Mutating a minibinder against a thiol-disulfide oxidoreductase

The target is a thiol-disulfide oxidoreductase from Plesiocystis pacifica, or possibly one domain of it.

Target sequence: MGELAALPEPTYIPEKSCRQDFALGEPVKPFRLARVDGQAAIAPEGYRGRVMLLNFWGTWCKPCLEELPKFDALYRRYHESGLTLVAVATDEDAAPVEAFINEHKLAARVALGGEDAAGAYERPSFPFSLVVDGEGTIVATYEFVDETCLGELEQTLRTELAKL

Starting binder sequence: QRPPLTEAEIREAARGFSSPREFRRFFKREFIALQERYGDAEDFDERVREFRRRFRGAFRAFLARRRRQ

Modelled complex:
């Protein structure tokens, strides 16, 4: 890992919080899933020393499609400061996932086959997301993050990135 | 026009499910229907929050029933 860049200025103003309270303080649950782009499989332990925004979604889920490009923009803004974005698709077929990635030019690491990995968190609904610190601990959790909650999410990411 | 499922109705439908995976499939079907009907409505976000709240409550009841069996 090279030297991390200083934090850029924030994009959003923290106004409201969409934080949830599941799984806080627990280690991120293990999984090993194929990447949609055919690169090395995604597993959470490969991102120790970085802050991970771990998102569970599906192309059938309109709120998922609304939030993910916004998370991708945060990833692009903060990746040199140590942010990783992992988006775990729960779709049965890869083609709709590939189409969405190409349409939006997503830079996120996108995993396939995520139904069981998502199910391990015992959430019946999508989307949901976790902020995982550099030691692999879940420090924040979210369901749908609309425009009013992006500022708090960004602030949470910046707080954890400053600790790296 | 049929009113949205209540938490009690979701619990009753789930009595026939044998696994958490079946419950998640039911969530998916009902969520797609909600989106088809209300996806362009001004109050869609509120409908999604309520829908998720009801399903979360029913899922906890489903898991509790499985432990007793």
């Amino acid at each position: 890992m090279g030297e991390l860049a200083a934090l850029p200025e924030p994009t959003y103003i923290p106004e409201k919080s969409c934080r949830q309270d599941f799984a806080l303080g627990e280690p991120v649950k293990p999984f090993r899933l194929a990447r949609v782009d055919g690169q090395a499989a995604i597993a959470p332990e490969g991102y120790r020393g970085r802050v991970m925004l771990l998102n569970f979604w599906g192309t059938w889920c309109k709120p998922c499609l609304e939030e993910l490009p916004k998370f991708d923009a945060l990833y692009r803004r903060y990746h040199e400061s140590g942010l990783t974005l992992v988006a775990v698709a729960t779709d049965e077929d890869a083609a709709p996932v590939e189409a969405f990635i190409n349409e939006h030019k997503l830079a996120a690491r996108v995993a396939l086959g995520g139904e069981d990995a998502a199910g391990a968190y015992e959430r019946p609904s999508f989307p949901f997301s976790l902020v995982v610190d550099g030691e692999g601990t879940i420090v924040a959790t979210y369901e749908f993050v609309d425009e009013t909650c992006l500022g708090e999410l960004e602030q949470t990411l910046r707080t954890e990135l400053a600790k790296l | 026009q049929r009113p949205p499922l209540t938490e009690a109705e979701i619990r009753e439908a789930a009595r026939g499910f044998s696994s958490p995976r079946e419950f998640r499939r039911f969530f998916k079907r009902e969520f797609i229907a909600l989106q088809e009907r209300y996806g362009d409505a001004e109050d869609f976000d509120e409908r999604v929050r309520e829908f998720r709240r009801r399903f979360r409550g029913a899922f906890r009841a489903f898991l509790a029933r499985r432990r007793r069996q």

All structures and binding effects here are predictions from evaluating modelled interfaces, not measurements.

The first variant makes two mutations, I32R and D45A, in the starting binder, which is the initial baseline. I32, in the binder's second helix, rests against target W60, while D45, in its third helix, lies near the like-charged target D146. Predicted binding of this mutant to the target is diminished, and the model cannot place it reliably. A charged arginine may suit the tryptophan surface less well than isoleucine, but either mutation could be responsible.

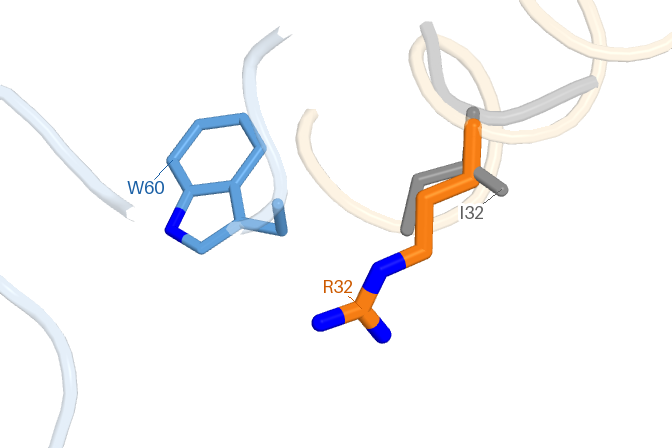
I32R beside target W60, with the old side chain in gray, the new one in orange and target residues in blue. Throughout, dashed lines are the polar contacts of just the one model drawn; the description keeps to bonds found in a majority of the models.

D45S replaces the same aspartate near target D146, this time alone. With D45S, the predicted association with the target seems to hold. The serine only grazes target F144. Removing the like charge brings no clear gain, so any repulsion is probably mild, and the baseline keeps D45.

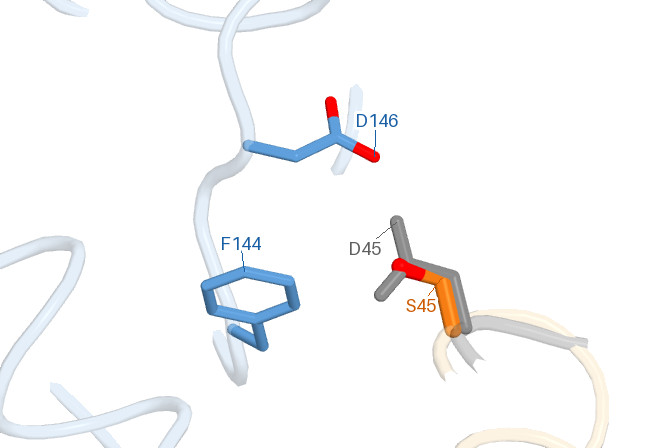
D45S with target F144 and D146.

K28Q alters a second-helix lysine that lies against target W60. According to the prediction, it makes the binder worse at holding the target, and no dependable binding mode emerges. Lysine can lay its long hydrocarbon stem and positive tip over an aromatic ring, which the shorter, neutral glutamine may do less well.

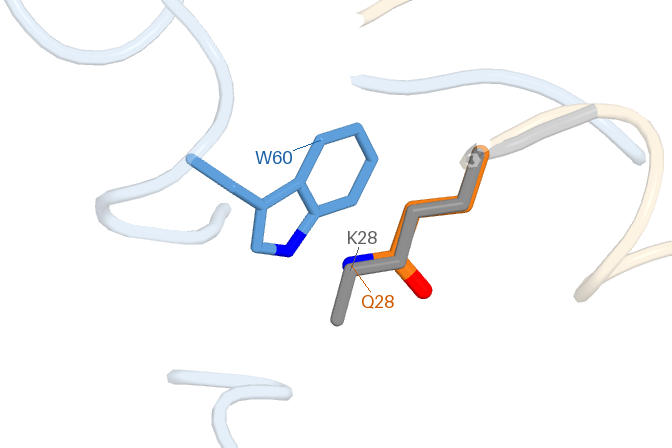
K28Q near target W60, with the variant superimposed on the baseline's pose.

F59M and L63M both fall in the third helix, where F59 touches target E122 and P124, and L63 touches E122. Relative to the baseline, the pair is likely neutral for binding. The methionines keep those contacts, while binder R24 gains packing against target E115 and G119, and binder F27 reaches target F126. This patch seems to accept other large nonpolar side chains, but the baseline is unchanged.

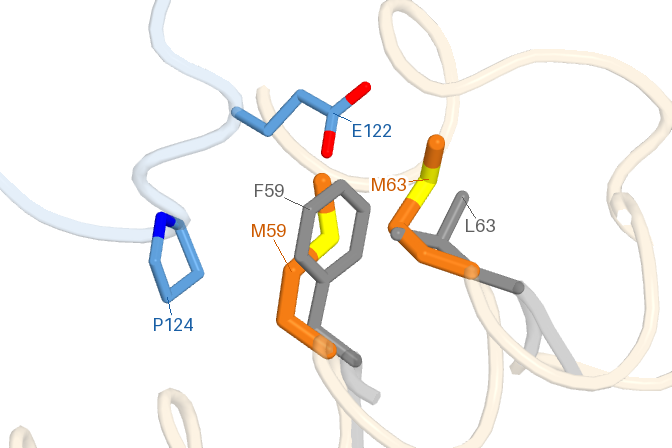
F59M and L63M with target E122 and P124.

The next variant combines R24Q and K28V. In the second helix, R24 forms a salt bridge with target E115, and K28 leans on target W60. If the binder is mutated this way, it is expected to bind much less strongly. Its placement becomes uncertain. Glutamine cannot form the salt bridge and valine has little of lysine's reach, so both may contribute.

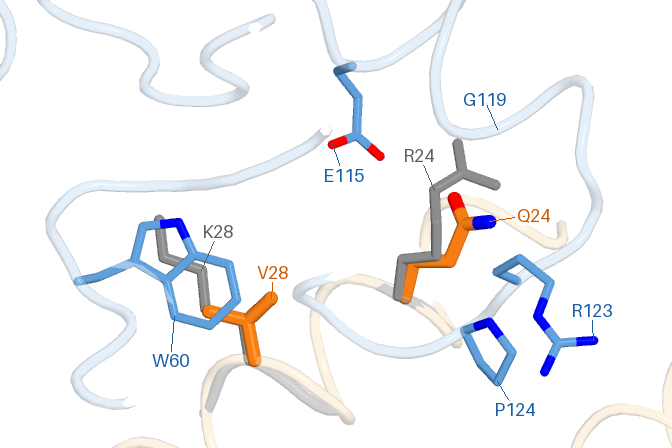
R24Q and K28V near target W60, E115 and P124, with the variant superimposed on the baseline's pose.

Q35R changes a second-helix glutamine that hydrogen bonds to the backbone of target W60 and K62 and also lies against K62. Against the baseline, this variant loses heavily on predicted affinity, and the model finds no convincing complex. Glutamine's amide both donates and accepts hydrogen bonds. Arginine is longer, only donates, and would bring positive charge close to K62, which plausibly explains the loss.

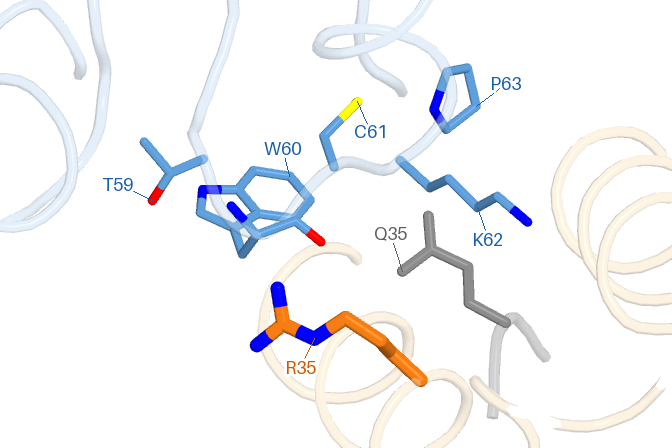
Q35R with target W60, C61, K62 and P63.

Q35T and D45P revisit that backbone-binding glutamine and the aspartate near target D146. The mutant's computed binding is diminished, again without a trustworthy pose. Threonine may be too short to reach the target backbone, and proline may disturb the third helix; the two effects cannot be separated.

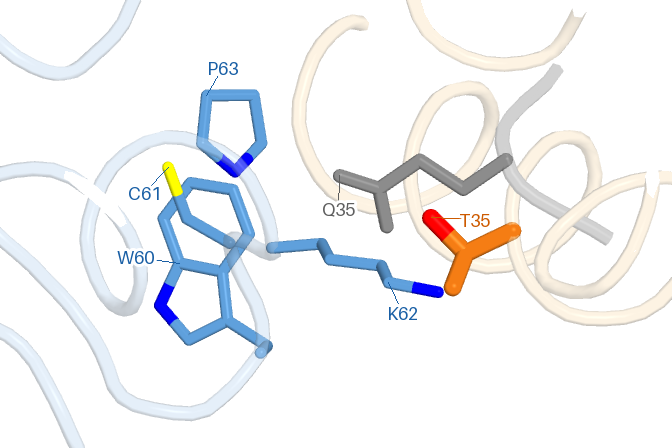
Q35T with target W60, C61, K62 and P63.

F55Y adds a hydroxyl to a third-helix phenylalanine that only brushes target P124. With F55Y, the modelled association seems to hold. The tyrosine makes the same marginal contact, so the hydroxyl apparently finds little to do, and F55 stays.

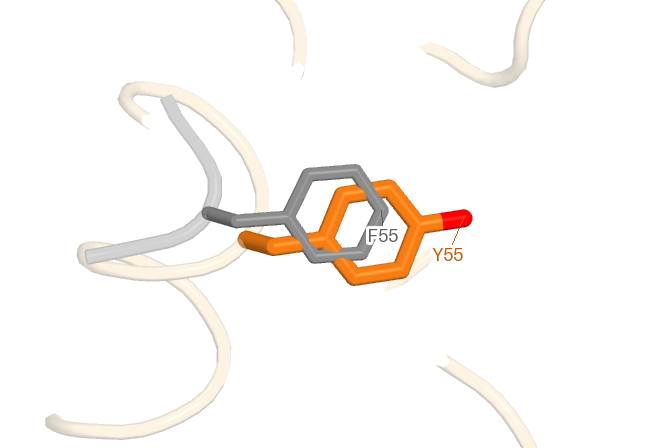
F55Y, with no target residue near enough to be drawn.

F27I and F31A shrink two aromatic residues in the second helix. F27 contacts target W60, P124 and S125, while F31 contacts target W60, C61 and P63. According to the prediction, the pair makes the binder better at holding the target, and it becomes the baseline. I27 retains only P124, A31 just skims W60, and binder F23 loses its contact with P124. These losses do not explain the gain, though less bulk might let the helices settle more comfortably.

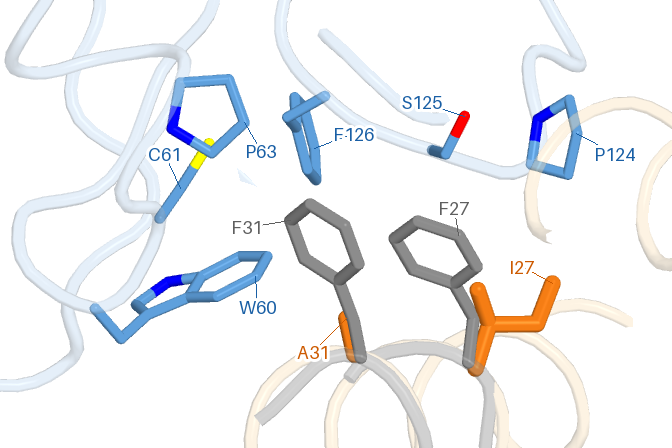
F27I and F31A with target W60, C61, P63 and P124.

I27F puts the ring back where isoleucine now touches target P124, leaving A31 in place. Relative to the baseline, it is likely very detrimental to binding, and the binder has no well-defined position on the target. This variant is the starting sequence with F31A alone, so the preceding gain appears to have required F27I.

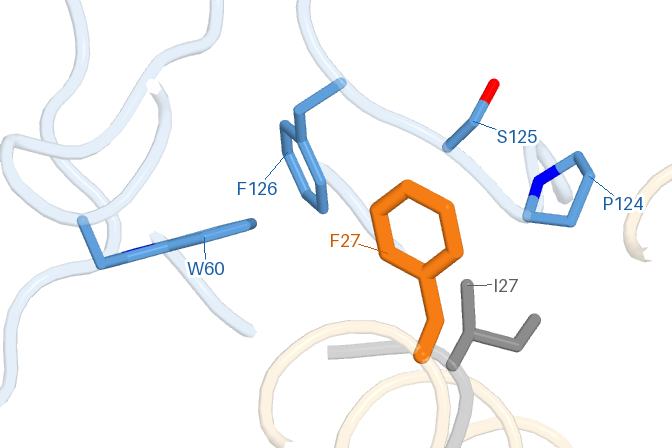
I27F with target W60, P124, S125 and F126.

I27M replaces the same isoleucine beside target P124 with a flexible, unbranched side chain. With this mutation, the binder is predicted to bind much less strongly, and its pose is again unresolved. Being nonpolar is evidently not enough. In this sequence background, isoleucine's compact, branched shape may matter, and it is retained.

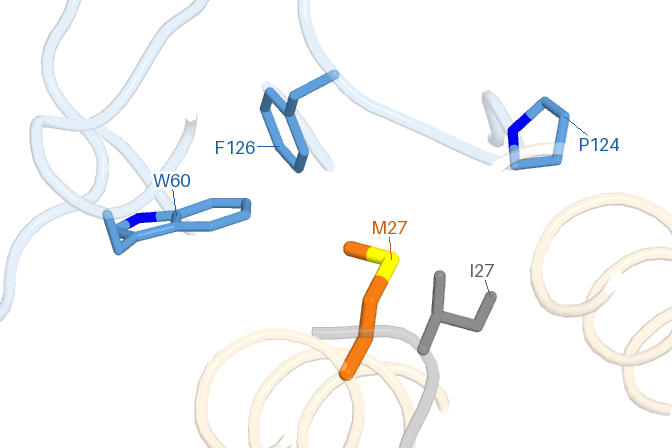
I27M with target W60, P124 and F126.

R49H changes a third-helix arginine that forms a salt bridge with target D146. Against the baseline, the variant wins on predicted affinity by a wide margin and is carried forward. H49 sits against target F144 and hydrogen bonds to D146. Elsewhere, binder R21 gains a salt bridge with target E115, binder R24 meets target P124, and binder F44 meets target P63. Histidine's short, polar ring probably suits a site with both an aromatic and an acidic partner, and may help the whole binder seat itself.

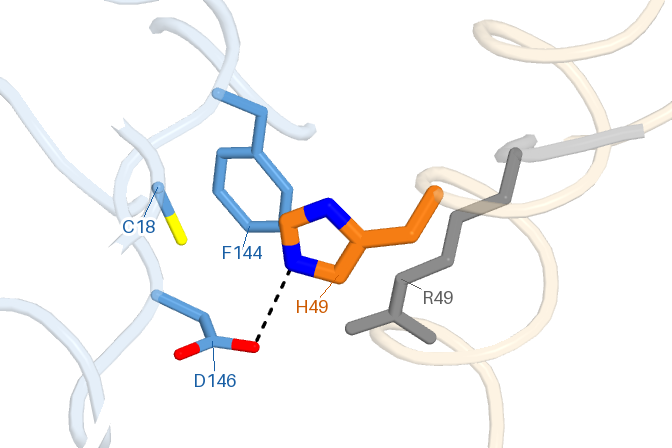
R49H with target C18, F144 and D146.

R24L and V48L introduce leucine into two helices. R24 now lies against target P124, and V48, in the third helix, fits against target P63 and F144. Predicted binding of this mutant is greatly diminished, with no reliable placement. Leucine could crowd the space that valine fills, or lack arginine's reach and charge at position 24; the pair does not reveal which.

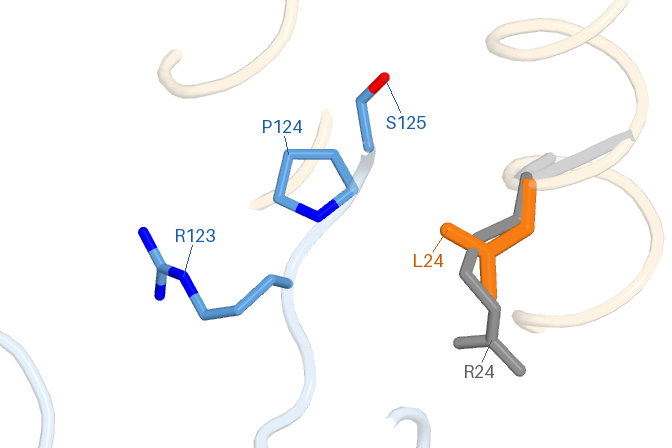
R24L near target R123, P124 and S125, with the variant superimposed on the baseline's pose.

R52E reverses a charge in the third helix. R52 touches target S125, F126 and E143, hydrogen bonds to the backbone of F126 and P127, and forms a salt bridge with E143. With R52E, the predicted association seems to deteriorate sharply, and the model cannot settle on a complex. Glutamate would put a negative charge beside E143, a likely source of repulsion.

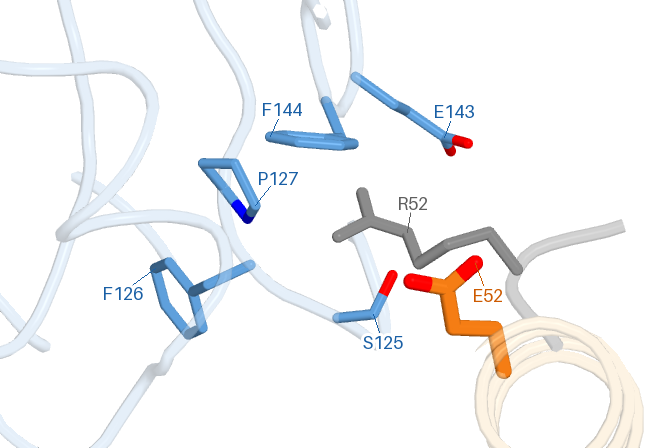
R52E with target S125, F126, P127, E143 and F144.

R24Y and H49L replace the arginine against target P124 and the histidine that engages target F144 and D146. According to the prediction, they make the binder far worse at holding the target. The pose shifts: Y24 contacts target A118, G119 and F126 and hydrogen bonds to the R123 backbone, while L49 makes no consistent contact. Binder P20, R21 and R25 gain interactions with target G119, E115 and E92, respectively, but binder I27 leaves P124 and binder Q35 loses both backbone hydrogen bonds. The new contacts seem a poor exchange for the old ones, although neither mutation can be blamed alone.

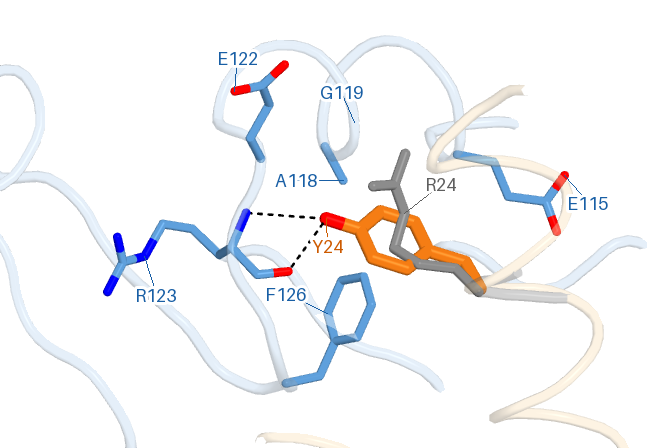
R24Y with target A118, G119, R123 and F126, with the baseline binder superimposed on the new pose.

I27F is now tried in the baseline containing H49, where I27 still touches target P124. Relative to that baseline, it is likely beneficial for binding, and it is kept. F27 spans target W60, P124, S125 and F126. Binder F23 regains P124 and binder R24 reaches F126, while binder R52 loses its hydrogen bond to target P127. The same mutation fared badly before, and the backgrounds differ only at position 49. H49 perhaps steadies an arrangement in which the larger ring fits.

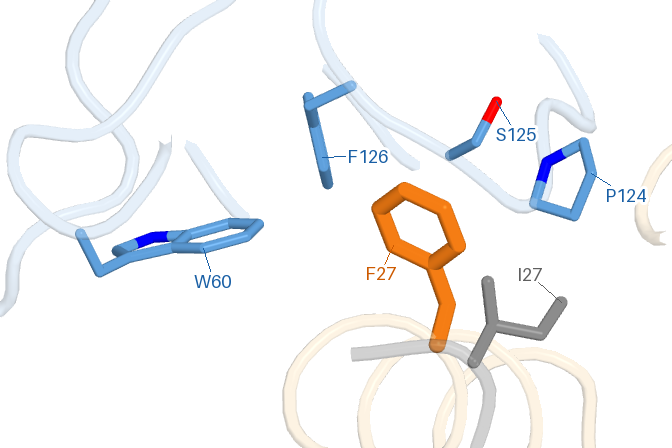
I27F with target W60, P124, S125 and F126.

R52L and R66L replace two arginines in the third helix. R52 hydrogen bonds to the backbone of target F126 and touches target E143, whereas R66 has no persistent target contact. With both mutations, the binder is expected to bind more strongly, and it becomes the baseline. L52 keeps the contact with E143, and L66 remains clear of the target. Binder Q35 gains target C61 and binder H49 adds packing against target D146, while binder I32 loses target W60. Leucine may fill position 52 without the cost of burying a charge, consistent with glutamate's poor showing, but R66L could also contribute.

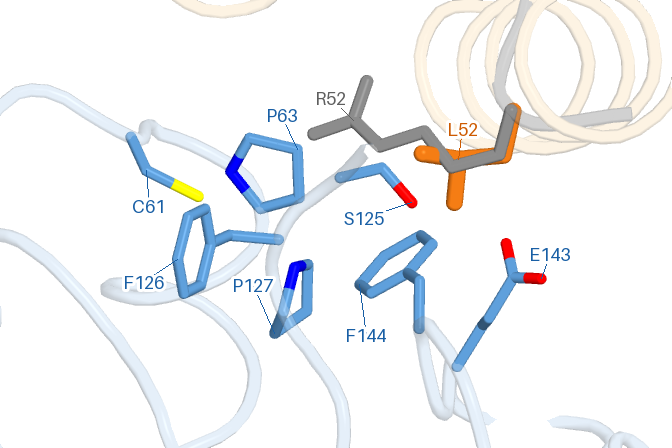
R52L with target F126, P127, E143 and F144.

This last variant is the best overall. It differs from the start by F31A, R49H, R52L and R66L, and is predicted to bind far better, with a confidently modelled interface.

Final binder sequence: QRPPLTEAEIREAARGFSSPREFRRFFKREAIALQERYGDAEDFDERVHEFLRRFRGAFRAFLARLRRQ

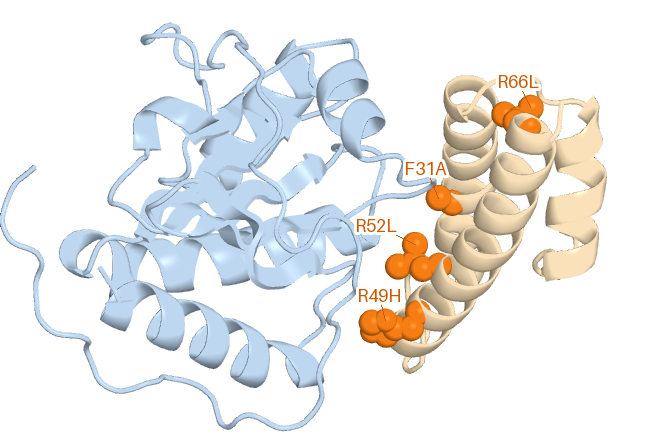
The final complex, with the target in pale blue, the binder in pale orange and side chains that differ from the start as orange spheres.

For this target, the predictions favor a binder that covers the W60 to P63 segment, the P124 to F126 loop and the E143 to D146 stretch. In the binder's second helix, they favor a long, positive K28 against W60 and the amide of Q35 at the backbone of W60 and K62. Position 27 needs a nonpolar side chain on P124: alongside the small A31, phenylalanine is preferred with H49, and isoleucine with R49.

In the third helix, the clearest preference is histidine at 49, which serves both target F144 and D146. Nearby, binder F44 and V48 cover target P63, and position 52 accepts leucine beside target E143. Positions 45, 55, 59 and 63 tolerate some substitution. Binder R21, R24, R56 and R67 form modelled salt bridges with target D116, E115, E143 and E122, respectively.

The predictions argue against glutamate at 52, arginine at 35, glutamine at 28 and, at least with R49, methionine at 27. Every variant replacing R24 also fares much worse, although each carries a second mutation.